# A nanobody against a GCN5-related N-acetyltransferase

The target was a GCN5-related N-acetyltransferase from Rhodoferax ferrireducens. Its site combined a largely nonpolar patch of helix and strands with neighboring loops and the C-terminal tail.

Target sequence: MSLPNPHDAMQSLEQAIACGEVRLQKGRVDPTLWMTVDKPNGEMRLTYVRLEASKVVALVMAIACDPYESKPCFNLGYAVAEPCRRKGYAKEIVKSAIAEMKTGFGGAGIVEFYVEAIVGEDNLASIRVAEQVISTSFNSKPDGFTGVPIRQYLLRVAGDTVIHTPK

Starting nanobody: EVQLVESGGGLVQAGGSLRLSCAASGSDSSILLSRWYRQAPGKQRELVASITYFGSTNYVDSVKGRFTISRDNAENTLYLQMNSLKPEDTAVYYCWDQFFLADGEEYWGQGTQVTVSS

Computed backbone of the complex, before any changes:
Amino acid sequence: MSLPNPHDAMQSLEQAIACGEVRLQKGRVDPTLWMTVDKPNGEMRLTYVRLEASKVVALVMAIACDPYESKPCFNLGYAVAEPCRRKGYAKEIVKSAIAEMKTGFGGAGIVEFYVEAIVGEDNLASIRVAEQVISTSFNSKPDGFTGVPIRQYLLRVAGDTVIHTPK
Amino acid sequence: EVQLVESGGGLVQAGGSLRLSCAASGSDSSILLSRWYRQAPGKQRELVASITYFGSTNYVDSVKGRFTISRDNAENTLYLQMNSLKPEDTAVYYCWDQFFLADGEEYWGQGTQVTVSS
Repeated sequence: MSLPNPHDAMQSLEQAIACGEVRLQKGRVDPTLWMTVDKPNGEMRLTYVRLEASKVVALVMAIACDPYESKPCFNLGYAVAEPCRRKGYAKEIVKSAIAEMKTGFGGAGIVEFYVEAIVGEDNLASIRVAEQVISTSFNSKPDGFTGVPIRQYLLRVAGDTVIHTPK
Repeated sequence: EVQLVESGGGLVQAGGSLRLSCAASGSDSSILLSRWYRQAPGKQRELVASITYFGSTNYVDSVKGRFTISRDNAENTLYLQMNSLKPEDTAVYYCWDQFFLADGEEYWGQGTQVTVSS
């Protein structure tokens, strides 16, 4: 199942929030960021959004995928509303989402995971974001379904964990 | 509101087996870490086993090789398979879940009694 185009995904999320079908929670690292979690096809999906006047202006979706190097791995998708493009929103929300993931997983003792972005070689805007916030290097290969060239950007996220003792 | 309900406890002879279950209701895919605890009469509650959403497990030394923690993420059900039970395993067993949400909300079950006779 492919995701709808980024604009449609933002509109769908806006409608779900307005109806109360989706509950958002503030970020722990960045309280101006909103987040939710679900499991639409059996795999964990984390959704991070930036809201302005009840409109979704930027989002990141992180979907659990096959492990990398025997560690959890998440495929990142990101999008920015057209009026907000080229203003740094994508770079900012991706950085913030990764920081939130690191904090949230760290609290459960998951101290190492990977994030990847898979970007078509013709998508220069997404390539620029991935190069700035994920990795300066990439693996180039054809997409297994279409054969169209893609880039795989991969980042190892690691850090110290604070383990909470149960009461 | 989230509720955790344990089942599967009971009386069993030493050397026997039991399978505990813990069903979580009122929540979906936000459970990141699950644990089993136990409390024997006159003792403090102790961790028995833990499992993350991604399947990484840990066990207290006294149950390694005998107990297996597992989780069915689709059914939101946590399990503890207890084999080769000993009288020392007699306790009330509690499940515990921690959610991914920013607050890291934690929930406890009510407990299920396991009694192992010699």

All structures and changes in binding described here were computed, and none was measured. Numbering runs sequentially along each chain and follows no antibody scheme. Each round made replacements in the parent, the best nanobody up to that point, and was compared with it.

## The nonpolar patch around target M44, F105 and I110

In round 1, Y53M+F100W+A102L was predicted to bind far worse. In the parent, CDR2 residue Y53 lay against target M44 and hydrogen-bonded to its backbone. In CDR3, F100 covered target M35, L46, G104 and F105, while A102 met target Q25 and R28. The variant could not be placed reliably, leaving the cause open.

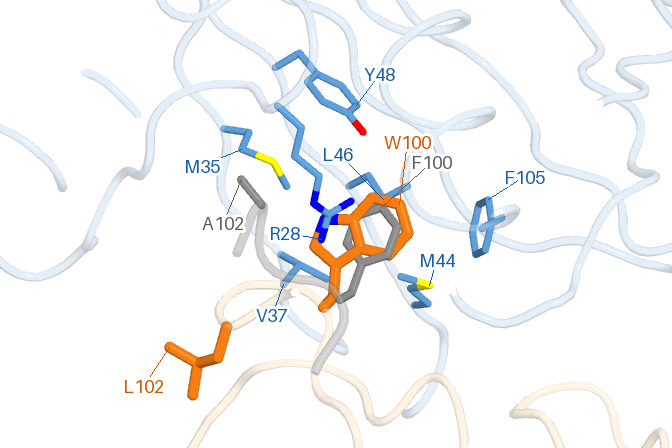
F100W+A102L near target R28, M35, L46 and F105, with old side chains gray, new ones orange and target residues blue. The close-ups each come from a single predicted structure, whose polar contacts are dashed; the text goes by what most predictions agree on, which may be fewer bonds.

Round 2 tried L32G+T52K, and computed binding fell sharply. CDR1 residue L32 had touched target F105, A108 and I110, and CDR2 residue T52 had rested on target I110. No dependable pose emerged, but removing a nonpolar side chain and adding a charge could each have suited this greasy surface poorly.

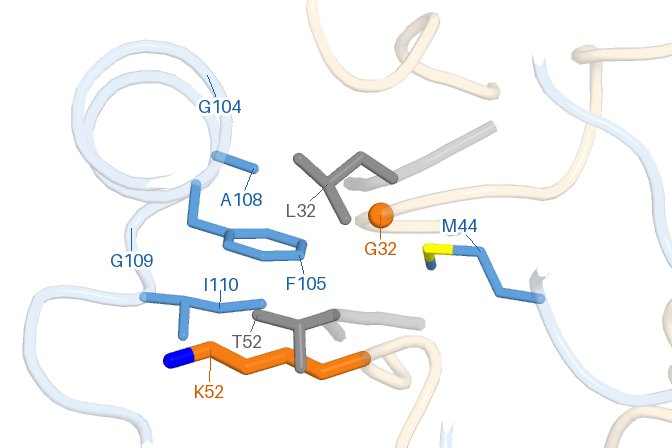
L32G+T52K beside target F105, A108 and I110.

T52I+A102K ranked lower in round 3. The new contacts were uncertain, though lysine at binder position 102 may have been repelled by target R28, which had hydrogen-bonded to the alanine's backbone.

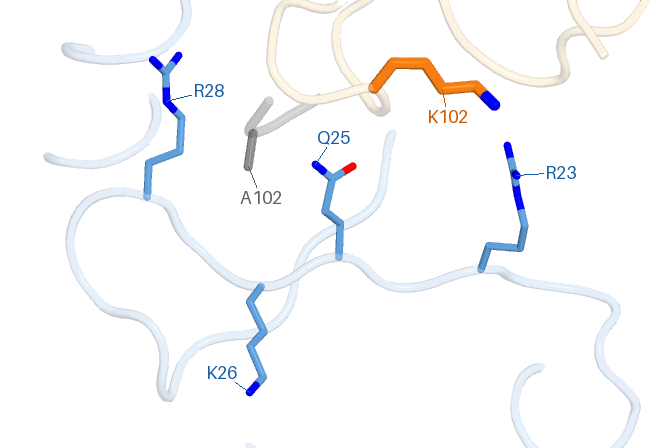
A102K, laid onto the parent's pose, near target R23, Q25, K26 and R28.

With D28N+F54Y, round 4 was predicted to bind much worse. CDR1 residue D28 had only grazed target V37, whereas CDR2 residue F54 had nestled among target P72, F74, F105 and I110. Burying a hydroxyl there might have been costly, although no trustworthy pose was available to show it.

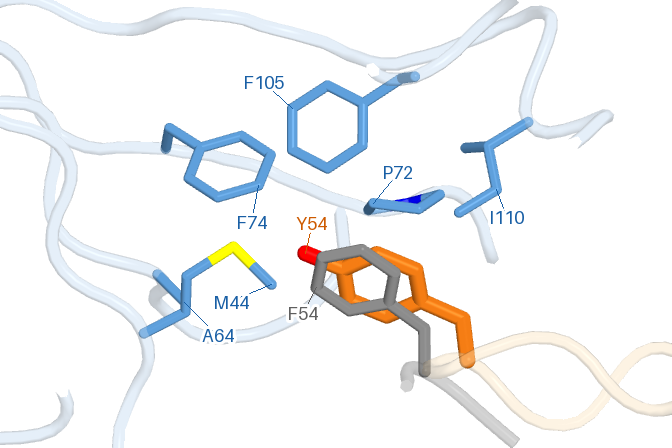
F54Y among target P72, F74, F105 and I110.

Round 5, Y53F+F54W, ranked far lower. Phenylalanine lacked the hydroxyl that could bond to the target M44 backbone, and tryptophan may have been too large for the space by target F74. With the complex unresolved, both explanations remained guesses.

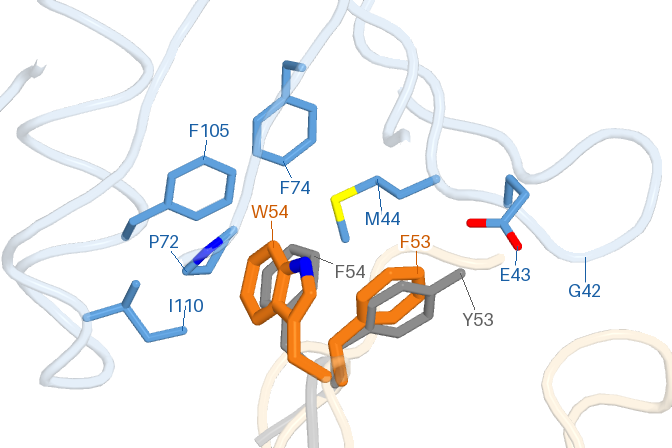
Y53F+F54W near target M44, P72, F74 and F105.

In round 6, S30V+Y53M+F100W raised computed binding and became the parent. In CDR1, S30 had scarcely reached target V37, but V30 sat against target V37, K39 and M44. Binder W100 kept the phenylalanine's partners and added target V37 and M44. Binder M53 stayed on target M44 without the hydrogen bond, and binder L32 lost target I110.

Fuller nonpolar coverage of the strands plausibly outweighed those losses. Round 1 had also contained Y53M+F100W, so the difference lay in adding S30V, omitting A102L, or both.

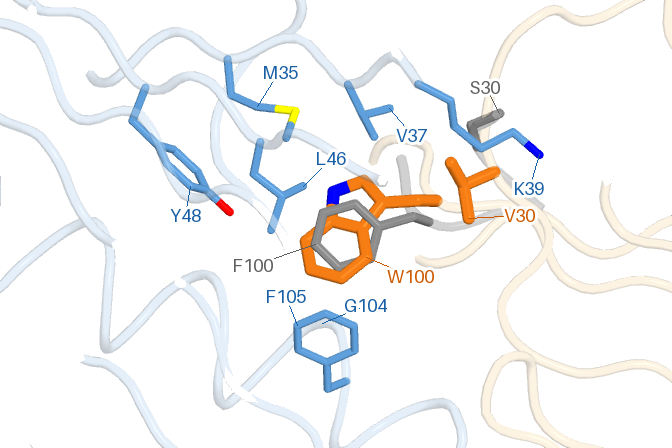
S30V+F100W against target M35, V37, K39, L46 and F105.

## The surface around target A108 and I110

Round 7 introduced R35K+T52P, which ranked far lower. Neither residue at CDR1 position 35 held a steady target contact. Proline lost the threonine's contact with target I110, binder L33 left target A108, and other contacts shifted, suggesting that the constrained backbone had reseated the loops.

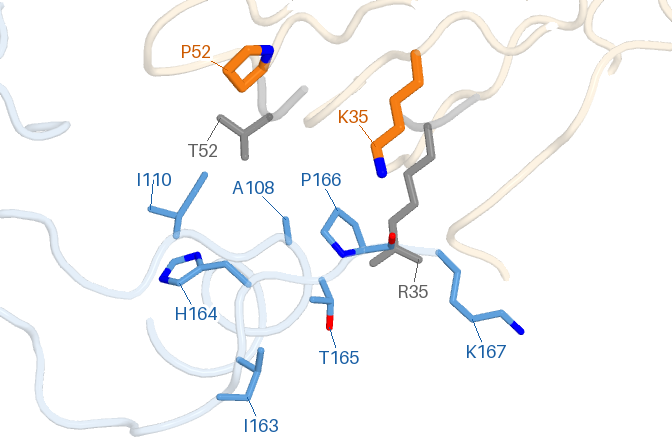
R35K+T52P with target A108, I110, H164 and P166.

Computed binding dropped steeply with L33D+W100I in round 8. The aspartate put a charge where CDR1 had leaned on target A108, and isoleucine offered much less surface than the tryptophan spanning helix and strands. Either could have hurt, but the variant had no reliable pose.

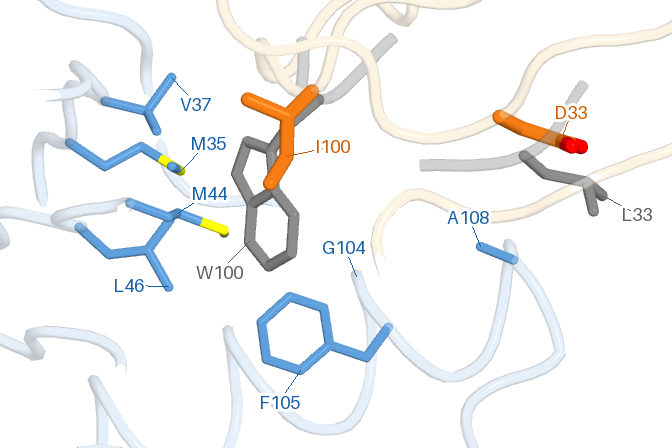
L33D+W100I near target V37, L46, F105 and A108.

L33W+R35L, in round 9, was predicted to bind far worse. Its placement was uncertain. Tryptophan may have crowded target A108 where leucine had fitted, or losing binder R35 may have disturbed the nanobody itself.

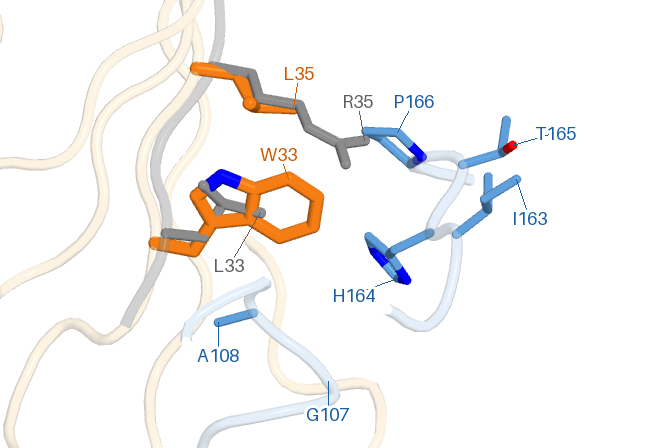
L33W+R35L near target G107, A108, H164 and P166.

Round 10 paired T52M+D103E and ranked much lower. CDR3 residue D103 had only brushed target R28, while binder T52 had lain directly on target I110. Methionine might have been too long there, though no credible pose supported that reading.

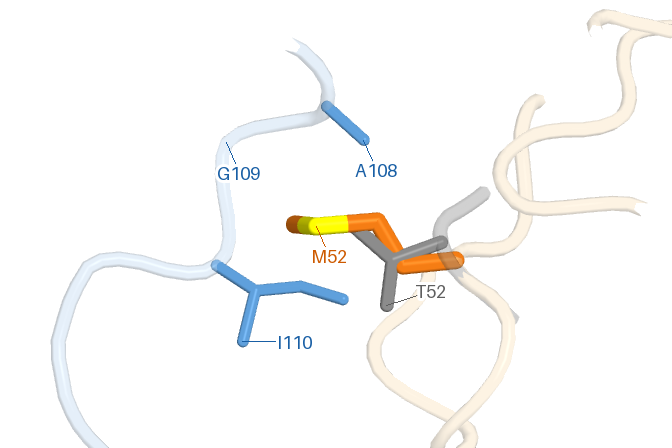
T52M beside target A108, G109 and I110.

## CDR3, its neighbors and the target Q25–R28 loop

In round 11, Q98R+L101H left computed binding about the same, and the parent was retained. Binder position 98 remained marginal, near target G107. Binder L101 had made a backbone hydrogen bond to target R28, whereas histidine rested on target Q25, possibly an even trade.

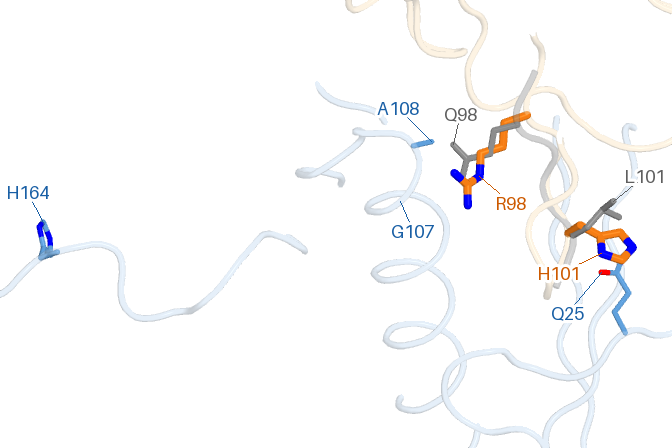
Q98R+L101H near target Q25, G107 and A108.

Round 12, T52I+L101Y+G104Y, was predicted to bind far worse. Binder I52 still touched target I110, both tyrosines lay against target R28, and binder Y101 hydrogen-bonded to target E100. Binder A102 lost a backbone bond to target Q25, but the contacts did not explain so large a fall.

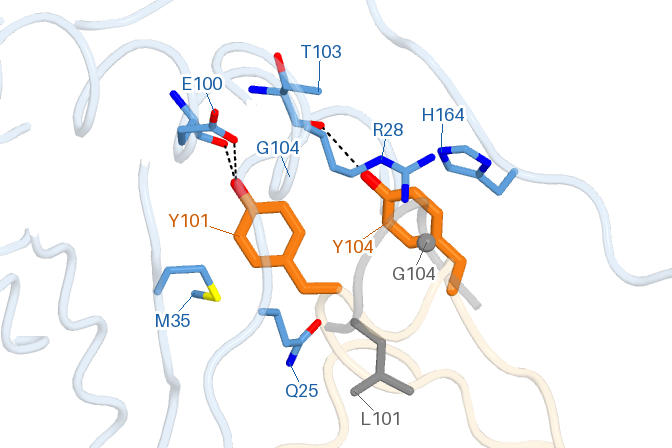
L101Y+G104Y near target Q25, R28, E100 and G104.

L32I+G104D ranked higher in round 13 and was carried forward. Binder I32 kept target A108 but gave up target F105. Binder position 104 went from grazing target R28 to having no steady partner. Elsewhere, binder W96 and E106 gained contact with target P166, so the benefit may have come indirectly, through closer seating against the tail.

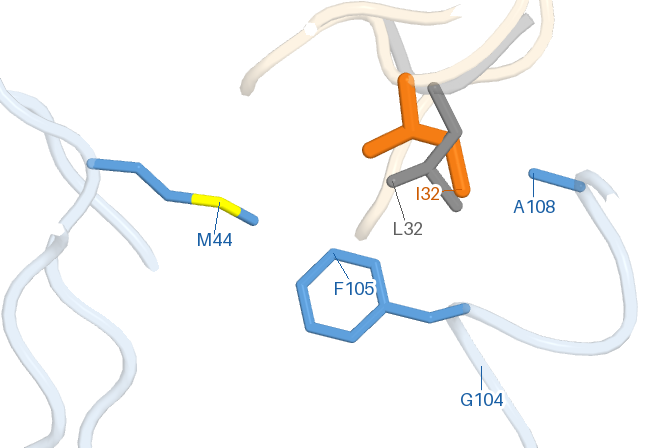
L32I near target M44, G104, F105 and A108.

Round 14 tested T52A+W100Y, and computed binding went far down. Alanine hardly reached target I110. Tyrosine kept most of the tryptophan's partners and hydrogen-bonded to target Y48, but lost target M101. New polar contacts, including a salt bridge from binder E105 to target K167, apparently could not offset the thinner nonpolar packing.

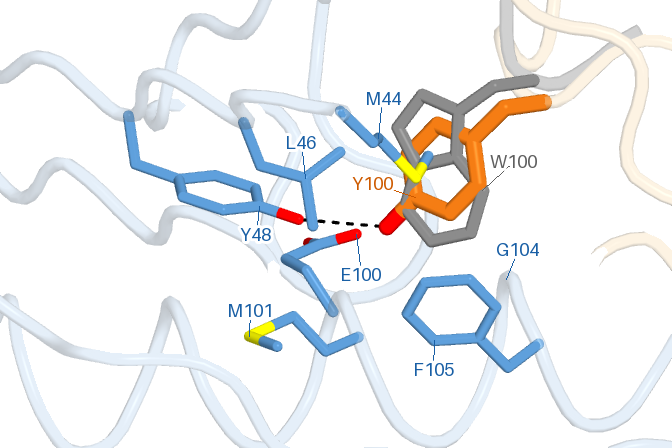
W100Y among target M44, L46, Y48, M101 and F105.

V30G+L101E ranked much lower in round 15. Glycine removed the side chain lying on target V37, K39 and M44, and glutamate brought a charge where leucine had met target Q25 and V37. No firm pose resulted, but both replacements probably stripped nonpolar cover from target V37.

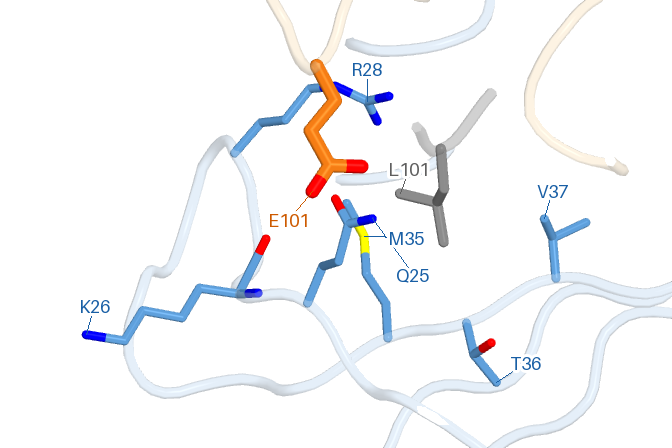
L101E, laid onto the parent's pose, near target Q25, T36 and V37.

In round 16, I32F+A102S was predicted to bind far worse. Binder I32 had sat against target A108, and binder A102 had only skimmed target Q25. A rigid ring may have been too bulky beside the helix, though the variant's contacts could not be established.

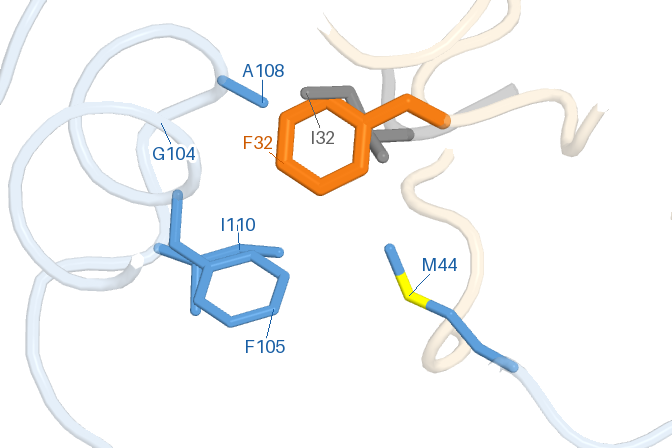
I32F near target F105, A108 and I110.

Round 17 tried A102L+E105D, which was predicted to bind better and was kept. Where alanine had made little contact, L102 lay against target R28 and M35 and formed a backbone hydrogen bond to target Q25. Binder D103 also engaged target Q25, while binder position 105 lost its faint contact with target R28. Leucine plausibly filled spare room beside the loop, but it was not tested alone, and it had been part of round 1's steep loss in a different combination.

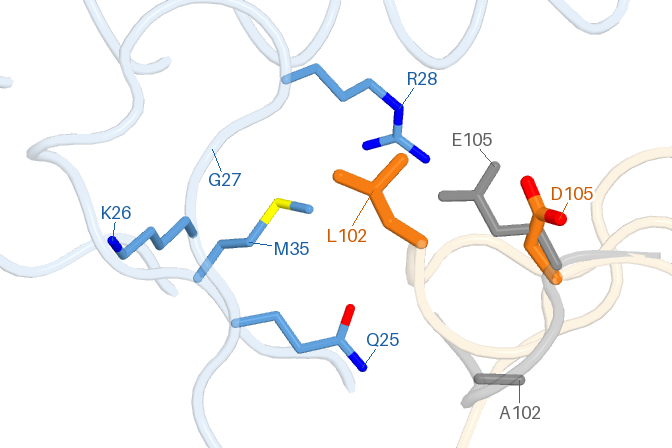
A102L+E105D near target Q25, R28 and M35, with the old binder laid onto the new pose.

## The whole interface

The best design carried S30V+L32I+Y53M+F100W+A102L+G104D+E105D. It was predicted to bind far better than the starting nanobody, and its interface was modelled with confidence.

Final nanobody: EVQLVESGGGLVQAGGSLRLSCAASGSDSVIILSRWYRQAPGKQRELVASITMFGSTNYVDSVKGRFTISRDNAENTLYLQMNSLKPEDTAVYYCWDQFWLLDDDEYWGQGTQVTVSS

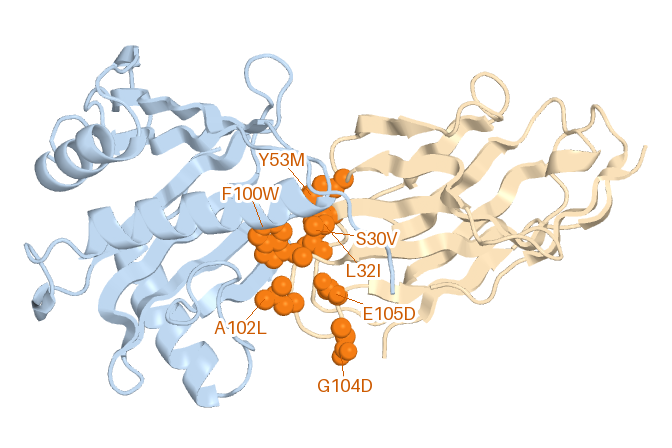
The final complex, with the target pale blue, the binder pale orange and side chains that differ from the start as orange spheres.

The predictions favored a nonpolar core built on two binder aromatics: W100 across target V37, M44, L46, G104 and F105, and F54 among target P72, F74, F105 and I110. Around them they favored modest, uncharged binder side chains, with V30 and M53 on target M44, I32 and L33 on target A108, and T52 on target I110.

At the edges, the favored design laid binder L101 and L102 along target M35–V37 and the Q25–R28 loop, supported by CDR3 backbone hydrogen bonds and a salt bridge from binder D103 to target R23. Binder aromatics Y37, W96 and W108 gathered around target P166, and binder R35 and E106 hydrogen-bonded to the tail.

The predictions disfavored every variant that replaced binder T52 or F54. They also went against glycine at binder positions 30 or 32, aromatics at 32 or 33, acids at 33 or 101, and smaller substitutes for W100. Because replacements always came in combination, these were patterns rather than isolated effects. Overall, close nonpolar fit appeared to matter more to computed binding than extra polar contacts.